# Design review: a minibinder for the ITIH5 VIT domain

A phenylalanine on one of the target's β-strands was the landmark of this site, with binder side chains gathered around its ring and a binder strand paired with its backbone. The target was the VIT domain of inter-alpha-trypsin inhibitor heavy chain H5 from Pongo abelii, and the binder was a 63-residue miniprotein. All complexes described here were modelled, and the binding outcomes were predicted from those models rather than measured.

Target sequence: VPRQVRLLQRLKTKPLMTEFSVKSTIISRYAFTTVSCRMLNRASEDQDVEFQMQIPAAAFITNFTMLIGEKVYQGEITEREKKSGDRVKEKRNKTTEENGEKGTEIFRASAVIPSKDKAAFFLSYEE

Starting binder: MFEEVLDEFERIKRRAREKADVDLEFKAKLFEDDDEWRLFMFELRVRTDGSEELRRFYKPYPR

Modelled complex:
């Protein structure tokens, strides 16, 4: 559709990513990585977001934290049926590569950012 | 947009794991000038013992 770009511009109120960072420290062939992402919901309504990060298939997740407004959510969270209200969902897709293929695992976490509020996502992993 | 820089980050990390100790950082930060336009500033930093390389560039934030 030829006007999708303009429609997205008219939706200036979608959440903005204000900062994204990946830092790795490599010592003796071992890598420690931290990822942070900050988002801002300028809209007058709550909005869904999904944090996605491609990580190495052999990586071990050591921490995941979400700050949504004033609330802190930590750890791995398996989607639960019948959960009411707001919930934090994390999902790890693990794809076992054939020899020679590199990791295609994608870490995903979904959240709802309240109107006029902010979110931060922090992921740590080792490999 | 981030994919190209993150691919570069991962390539550097892979090489470092084979031969050197390094600190590697990718950062993207939003700069907004009123309501007229928005930019991401991207920094890719590689630190080794006694040296540091920094690349910086800018891209428009999609509207």
């Amino acid at each position: 559709v030829p006007r999708q770009v303009r429609l997205l511009q008219r939706l200036k109120t979608k959440p903005l990513m204000t900062e994204f960072s990946v830092k790795s420290t490599i010592i003796s062939r071992y890598a420690f990585t931290t990822v942070s992402c900050r988002m801002l919901n300028r809209a007058s309504e709550d909005q869904d977001v999904e944090f996605q990060m491609q990580i190495p298939a052999a990586a071990f997740i050591t921490n995941f934290t979400m700050l949504i407004g004033e609330k802190v959510y930590q750890g791995e969270i398996t989607e639960r049926e019948k959960k009411s209200g707001d919930r934090v969902k994390e999902k790890r897709n693990k794809t076992t590569e054939e020899n020679g293929e590199k990791g295609t695992e994608i870490f995903r976490a979904s959240a709802v950012i309240p109107s006029k509020d902010k979110a931060a996502f922090f992921l740590s992993y080792e490999e | 947009m981030f994919e190209e820089v993150l691919d570069e980050f991962e390539r550097i990390k892979r090489r470092a794991r084979e031969k050197a100790d390094v600190d590697l950082e990718f950062k993207a930060k939003l700069f907004e000038d009123d309501d007229e336009w928005r930019l991401f500033m991207f920094e890719l930093r590689v630190r080794t013992d006694g040296s540091e390389e920094l690349r910086r560039f800018y891209k428009p934030y999609p509207r």

The binder's first strand ran antiparallel to the target's, with backbone hydrogen bonds from binder positions 22, 24, 26, 28 and 30 to target Ile26, Ser24, Val22, Phe20 and Thr18, respectively. Its first helix lay alongside, reaching from target Phe20 to Glu127. Each mutant was made from, and compared with, the template, meaning the best design up to that point.

## The first helix and the flanks

L6V+A16N+R38K+Y61W was predicted to weaken binding greatly. Binder Val6, shorter than leucine, hardly reached target Phe20, and Asn16 only grazed target Ile26. Trp61 packed against target Lys14 and Leu16 but lacked the tyrosine's hydrogen bond to the Met17 backbone, while Lys38 left a positive charge near target Arg42. Binder Phe2 also came away from Phe20, so poorer cover of that ring was a plausible cause.

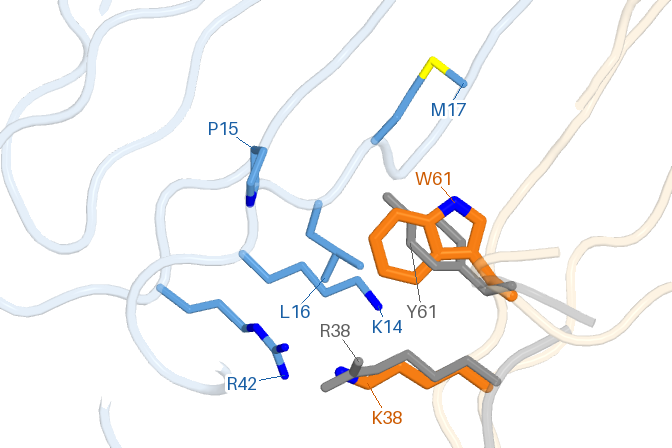
Y61W and R38K near target Lys14, Leu16, Met17 and Arg42, with old side chains in gray, new ones in orange and target residues in blue. Dashes in these pictures mark polar contacts in a single prediction; some don't hold up in repeat predictions, and the text doesn't count them.

With K13I+D23S+Y61N, predicted affinity fell steeply. Binder Lys13 had rested on target Ile26 and formed a salt bridge with Glu127, and isoleucine did neither. Ser23 lost the aspartate's hydrogen bond to target Thr25, and Asn61 made no lasting contact. The binder shifted, its Phe2 and Leu6 leaving target Phe20 for the target's N-terminal segment.

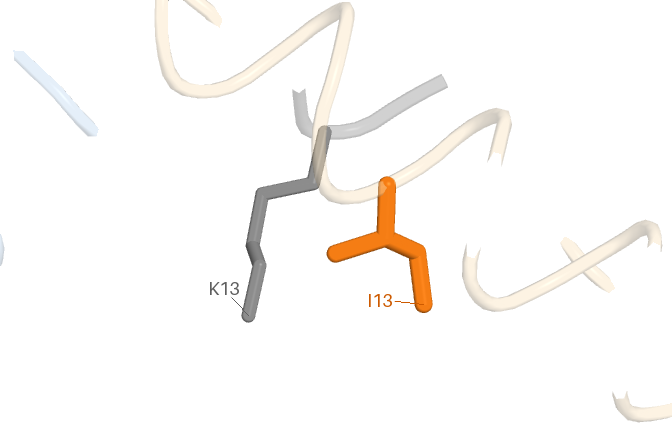
K13I, with the old binder laid onto the new pose and no target residue near enough to draw.

L6I+R17D+E25W was expected to be a much weaker binder. No reliable complex emerged, leaving only the old contacts as evidence. Binder Leu6 had packed against target Phe20, and Glu25 had only brushed the target strand. Arg17 had lain against target Ile26 and Ala31, hydrogen-bonded to the backbones of Arg29 and Glu127, and paired with the charge of Glu127. A short, acidic aspartate could hardly do that work, making R17D the likeliest cause.

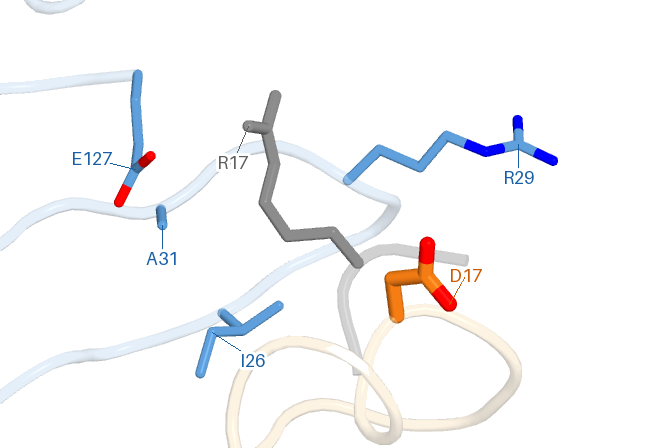
R17D beside target Ile26, Arg29, Ala31 and Glu127.

## The paired strands and target Ser24

E10V+L24H+K29H+L30S was predicted to diminish binding severely. The binder could not be placed with confidence. Its Glu10 and Lys29 had been peripheral, but Leu24 and Leu30 had both joined in the strand pairing, and Leu30 had packed against target Leu16 and Thr18. Polar replacements for these leucines may have undermined the strand's hydrophobic support.

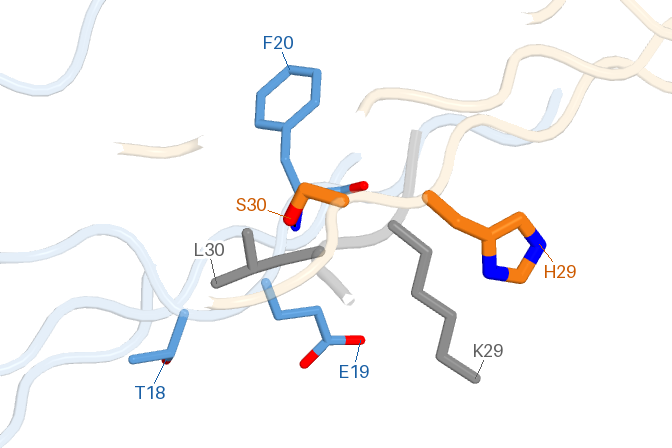
L30S and K29H near target Thr18, Glu19 and Phe20, with the old binder laid onto the new pose.

For V22A+L24I+K27R, predicted affinity rose, and this mutant replaced the starting design as the template. Binder Ala22 gave up the valine's packing against target Ile26, Ile24 took up contact with that residue, and both kept their backbone hydrogen bonds. Arg27, like the lysine, scarcely met the target, while binder Tyr61 gained contact with target Met17. Isoleucine is β-branched and suits strands, which may have helped, although no edit was isolated.

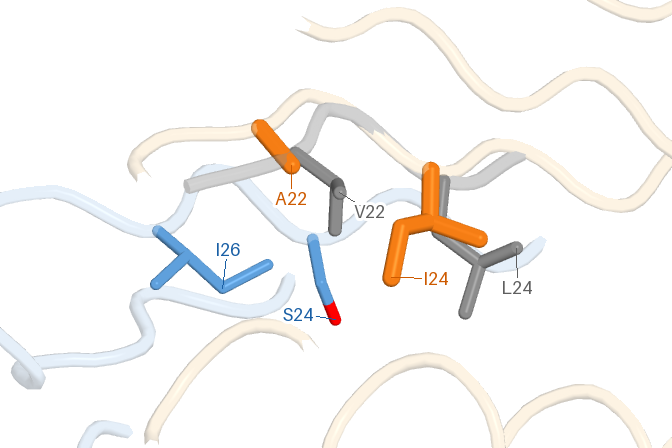
L24I and V22A beside target Ser24 and Ile26.

F9Y was predicted to strengthen binding and was carried forward. Binder Phe9 had lain over target Val22, Lys23 and Ser24. Tyrosine kept the packing against Val22 and Ser24 and added hydrogen bonds to both their backbones and to the Ser24 side chain. The gain belonged to this lone edit, probably because its hydroxyl satisfied polar groups beside the ring.

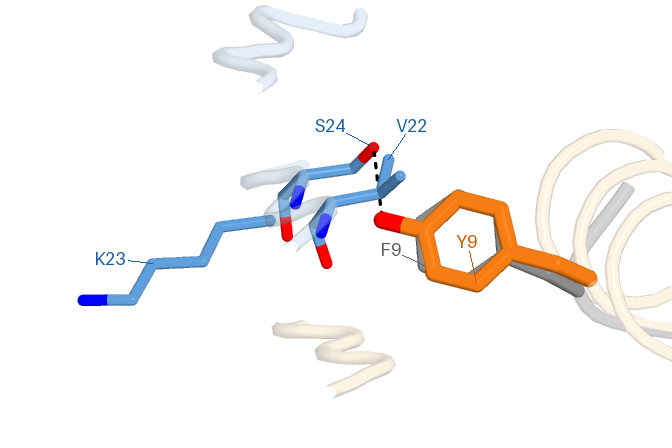
F9Y beside target Val22, Lys23 and Ser24.

A20G+D23L+I24L was expected to be a far weaker binder. Binder Leu23 exchanged the hydrogen bond to target Thr25 for packing, and Leu24 lost the isoleucine's contact with target Ile26. Gly20 remained marginal to the interface but may have loosened the loop before the strand. Binder Tyr9 also lost some contacts, and a new salt bridge from binder Glu25 to target Lys23 evidently did not compensate.

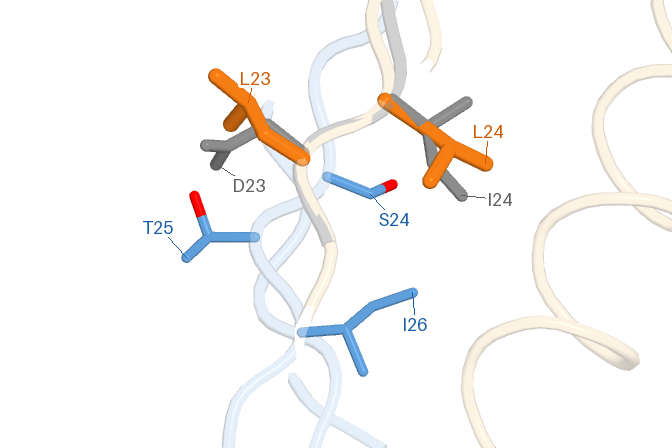
I24L and D23L along target Ser24, Thr25 and Ile26.

## An outlying loop and the helix–strand face

G50K made predicted affinity fall sharply. Binder Gly50 had no stable contact with the target, so the contacts did not explain why the mutant lacked a dependable bound model. Glycine permits backbone angles unfavorable to other residues, and this loop may have needed them to fold.

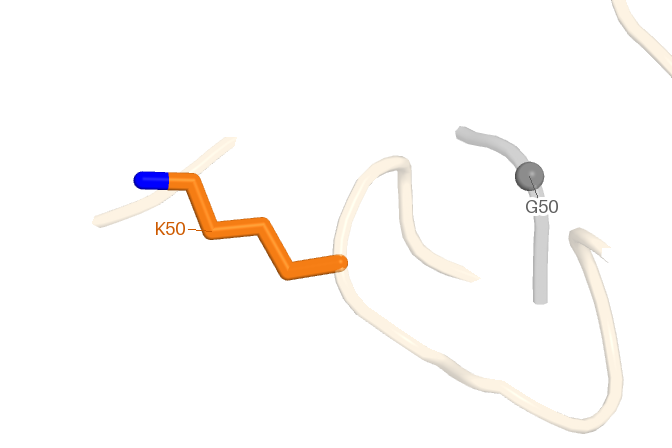
G50K, with the old binder laid onto the new pose and no target residue within drawing range.

A16M+D23Q+F26Y was predicted to weaken binding, though less drastically. Binder Tyr26 packed against target Val22 as well as Phe20, but Gln23 lost the hydrogen bond to target Thr25 and Met16 only skimmed target Ile26. The salt bridge from binder Glu25 to target Lys23 appeared again, while binder Phe2 left Phe20 and Tyr9 lost part of its hold. The cost could not be assigned to one edit.

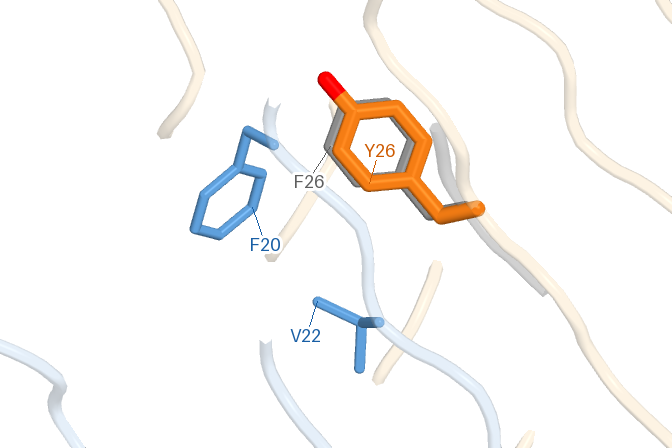
F26Y beside target Phe20 and Val22.

E10F was predicted to diminish binding greatly. It removed an acidic side chain from near target Glu127, which looked helpful, but the new ring packed against target Pro2, and binder Phe2 and Glu3 also picked up contacts at the target's N-terminus. Binder Tyr9 lost its hydrogen bonds to the backbones of target Val22 and Ser24. The added hydrophobic surface may have favored a competing arrangement.

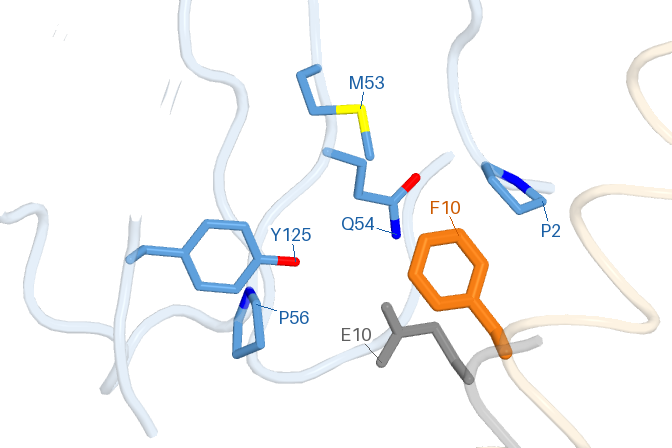
E10F with target Pro2, Met53, Gln54, Pro56 and Tyr125.

With M1F+I24E+R38W, predicted affinity fell a long way, and no trustworthy placement was found. Binder Met1 had hardly engaged the target, whereas Arg38 had packed against target Leu16 and Ile24 against target Ile26. A charge at position 24, in the paired strand, was a plausible cause, consistent with the earlier mutant carrying histidine there. Neither substitution was tested alone.

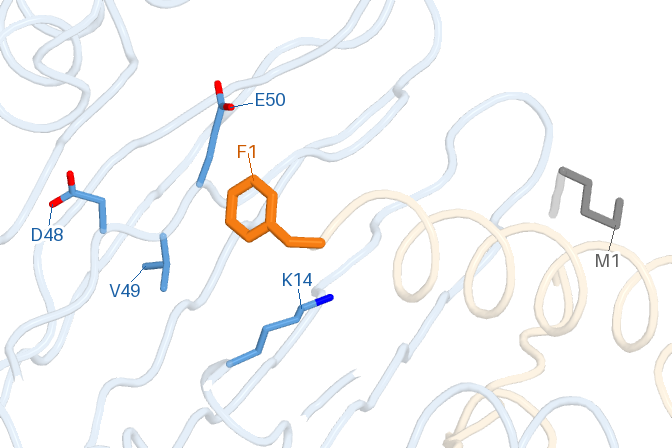
M1F near target Lys14, Asp48, Val49 and Glu50, with the old binder laid onto the new pose.

## Around target Phe20, Leu16 and Arg42

A16L+F26L+D33E+D34T was predicted to boost binding and became the template. Binder Glu33, one methylene longer than aspartate, formed a new salt bridge with target Arg42, while Thr34 stayed clear of the target. Binder Leu26 kept its backbone bond to target Val22 but no longer packed against Phe20, and binder Leu16 made only glancing contact with target Ile26.

The salt bridge was the most visible gain, although leucine's good fit to a helix or better internal packing could also have contributed. Binder Tyr9 lost its bond to the target Val22 backbone and its packing against Ser24 here too, suggesting that those losses alone did not explain earlier setbacks. The same applied to the lost packing at binder position 16.

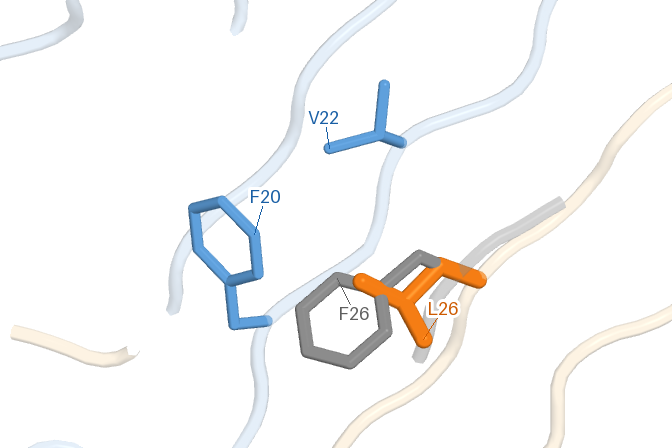
F26L beside target Phe20 and Val22.

E18R+D23L+R38Q+R63N was expected to be a much weaker binder. Its bound position was uncertain. In the template, binder Asp23 had hydrogen-bonded to target Thr25, Arg38 had leaned on target Leu16, and Arg63 had bonded to the backbone of target Lys12. The edits replaced all of these side chains and put a positive charge at position 18, previously close to target Arg29. Any of them might have contributed.

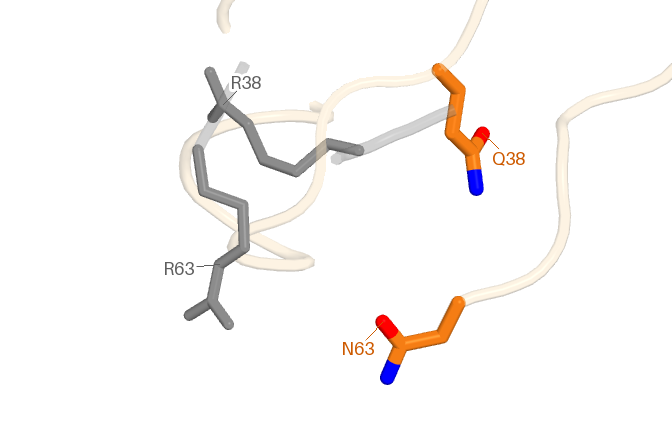
R38Q and R63N, with the old binder laid onto the new pose and no target residue close enough to show.

F2V+A22I+D23T+L30V was predicted to diminish binding. Binder Val2 lost the phenylalanine's packing against target Met17 and Phe20, and Val30 held on to target Thr18 but no longer reached Leu16. Thr23 touched target Lys23 instead of bonding to Thr25. New contacts, including binder Ile22 against target Ile26, apparently did not make up for these losses.

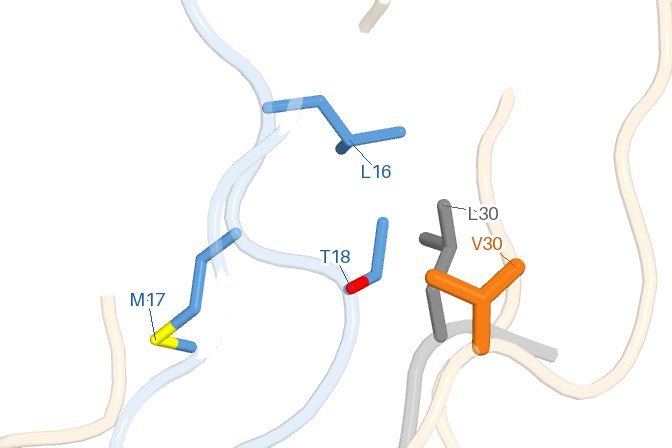
L30V beside target Leu16, Met17 and Thr18.

## The whole interface

The best design carried F9Y+A16L+V22A+L24I+F26L+K27R+D33E+D34T and was expected to be a far stronger binder than the starting design.

Final binder: MFEEVLDEYERIKRRLREKADADIELRAKLFEETDEWRLFMFELRVRTDGSEELRRFYKPYPR

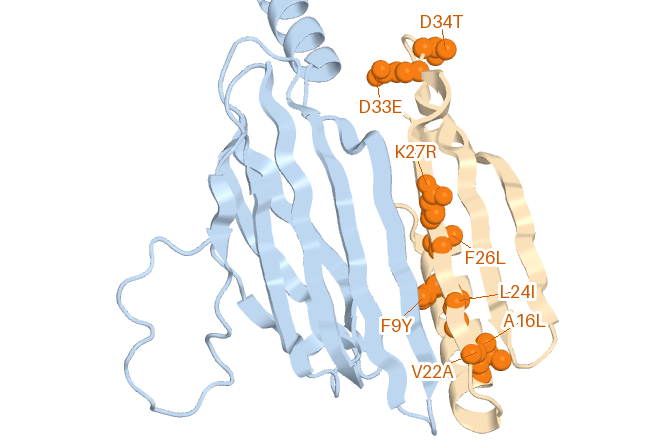
The final complex, with the target in pale blue, the binder in pale orange and side chains that differ from the start as orange spheres.

The predictions favored a binder strand paired with the target from Thr18 to Ile26, with nonpolar residues at the pairing positions: Ala22, Ile24, Leu26, Ala28 and Leu30. On the binder's helix, they favored Tyr9 for hydrogen bonding to target Ser24, the only gain traced to a single edit, and long basic side chains at positions 13 and 17 facing target Glu127. Binder Phe2 and Leu6 covered target Phe20, and Glu33 reached target Arg42. Binder Asp23 bonded to target Thr25, and every mutant that replaced it fared worse, though always with other edits present.

The clearest things to avoid were phenylalanine at binder position 10 and lysine in place of Gly50. On the less direct evidence of combined edits, the predictions also disfavored polar or charged residues at position 24, an acid at position 17, and smaller side chains at positions 2, 6 and 30.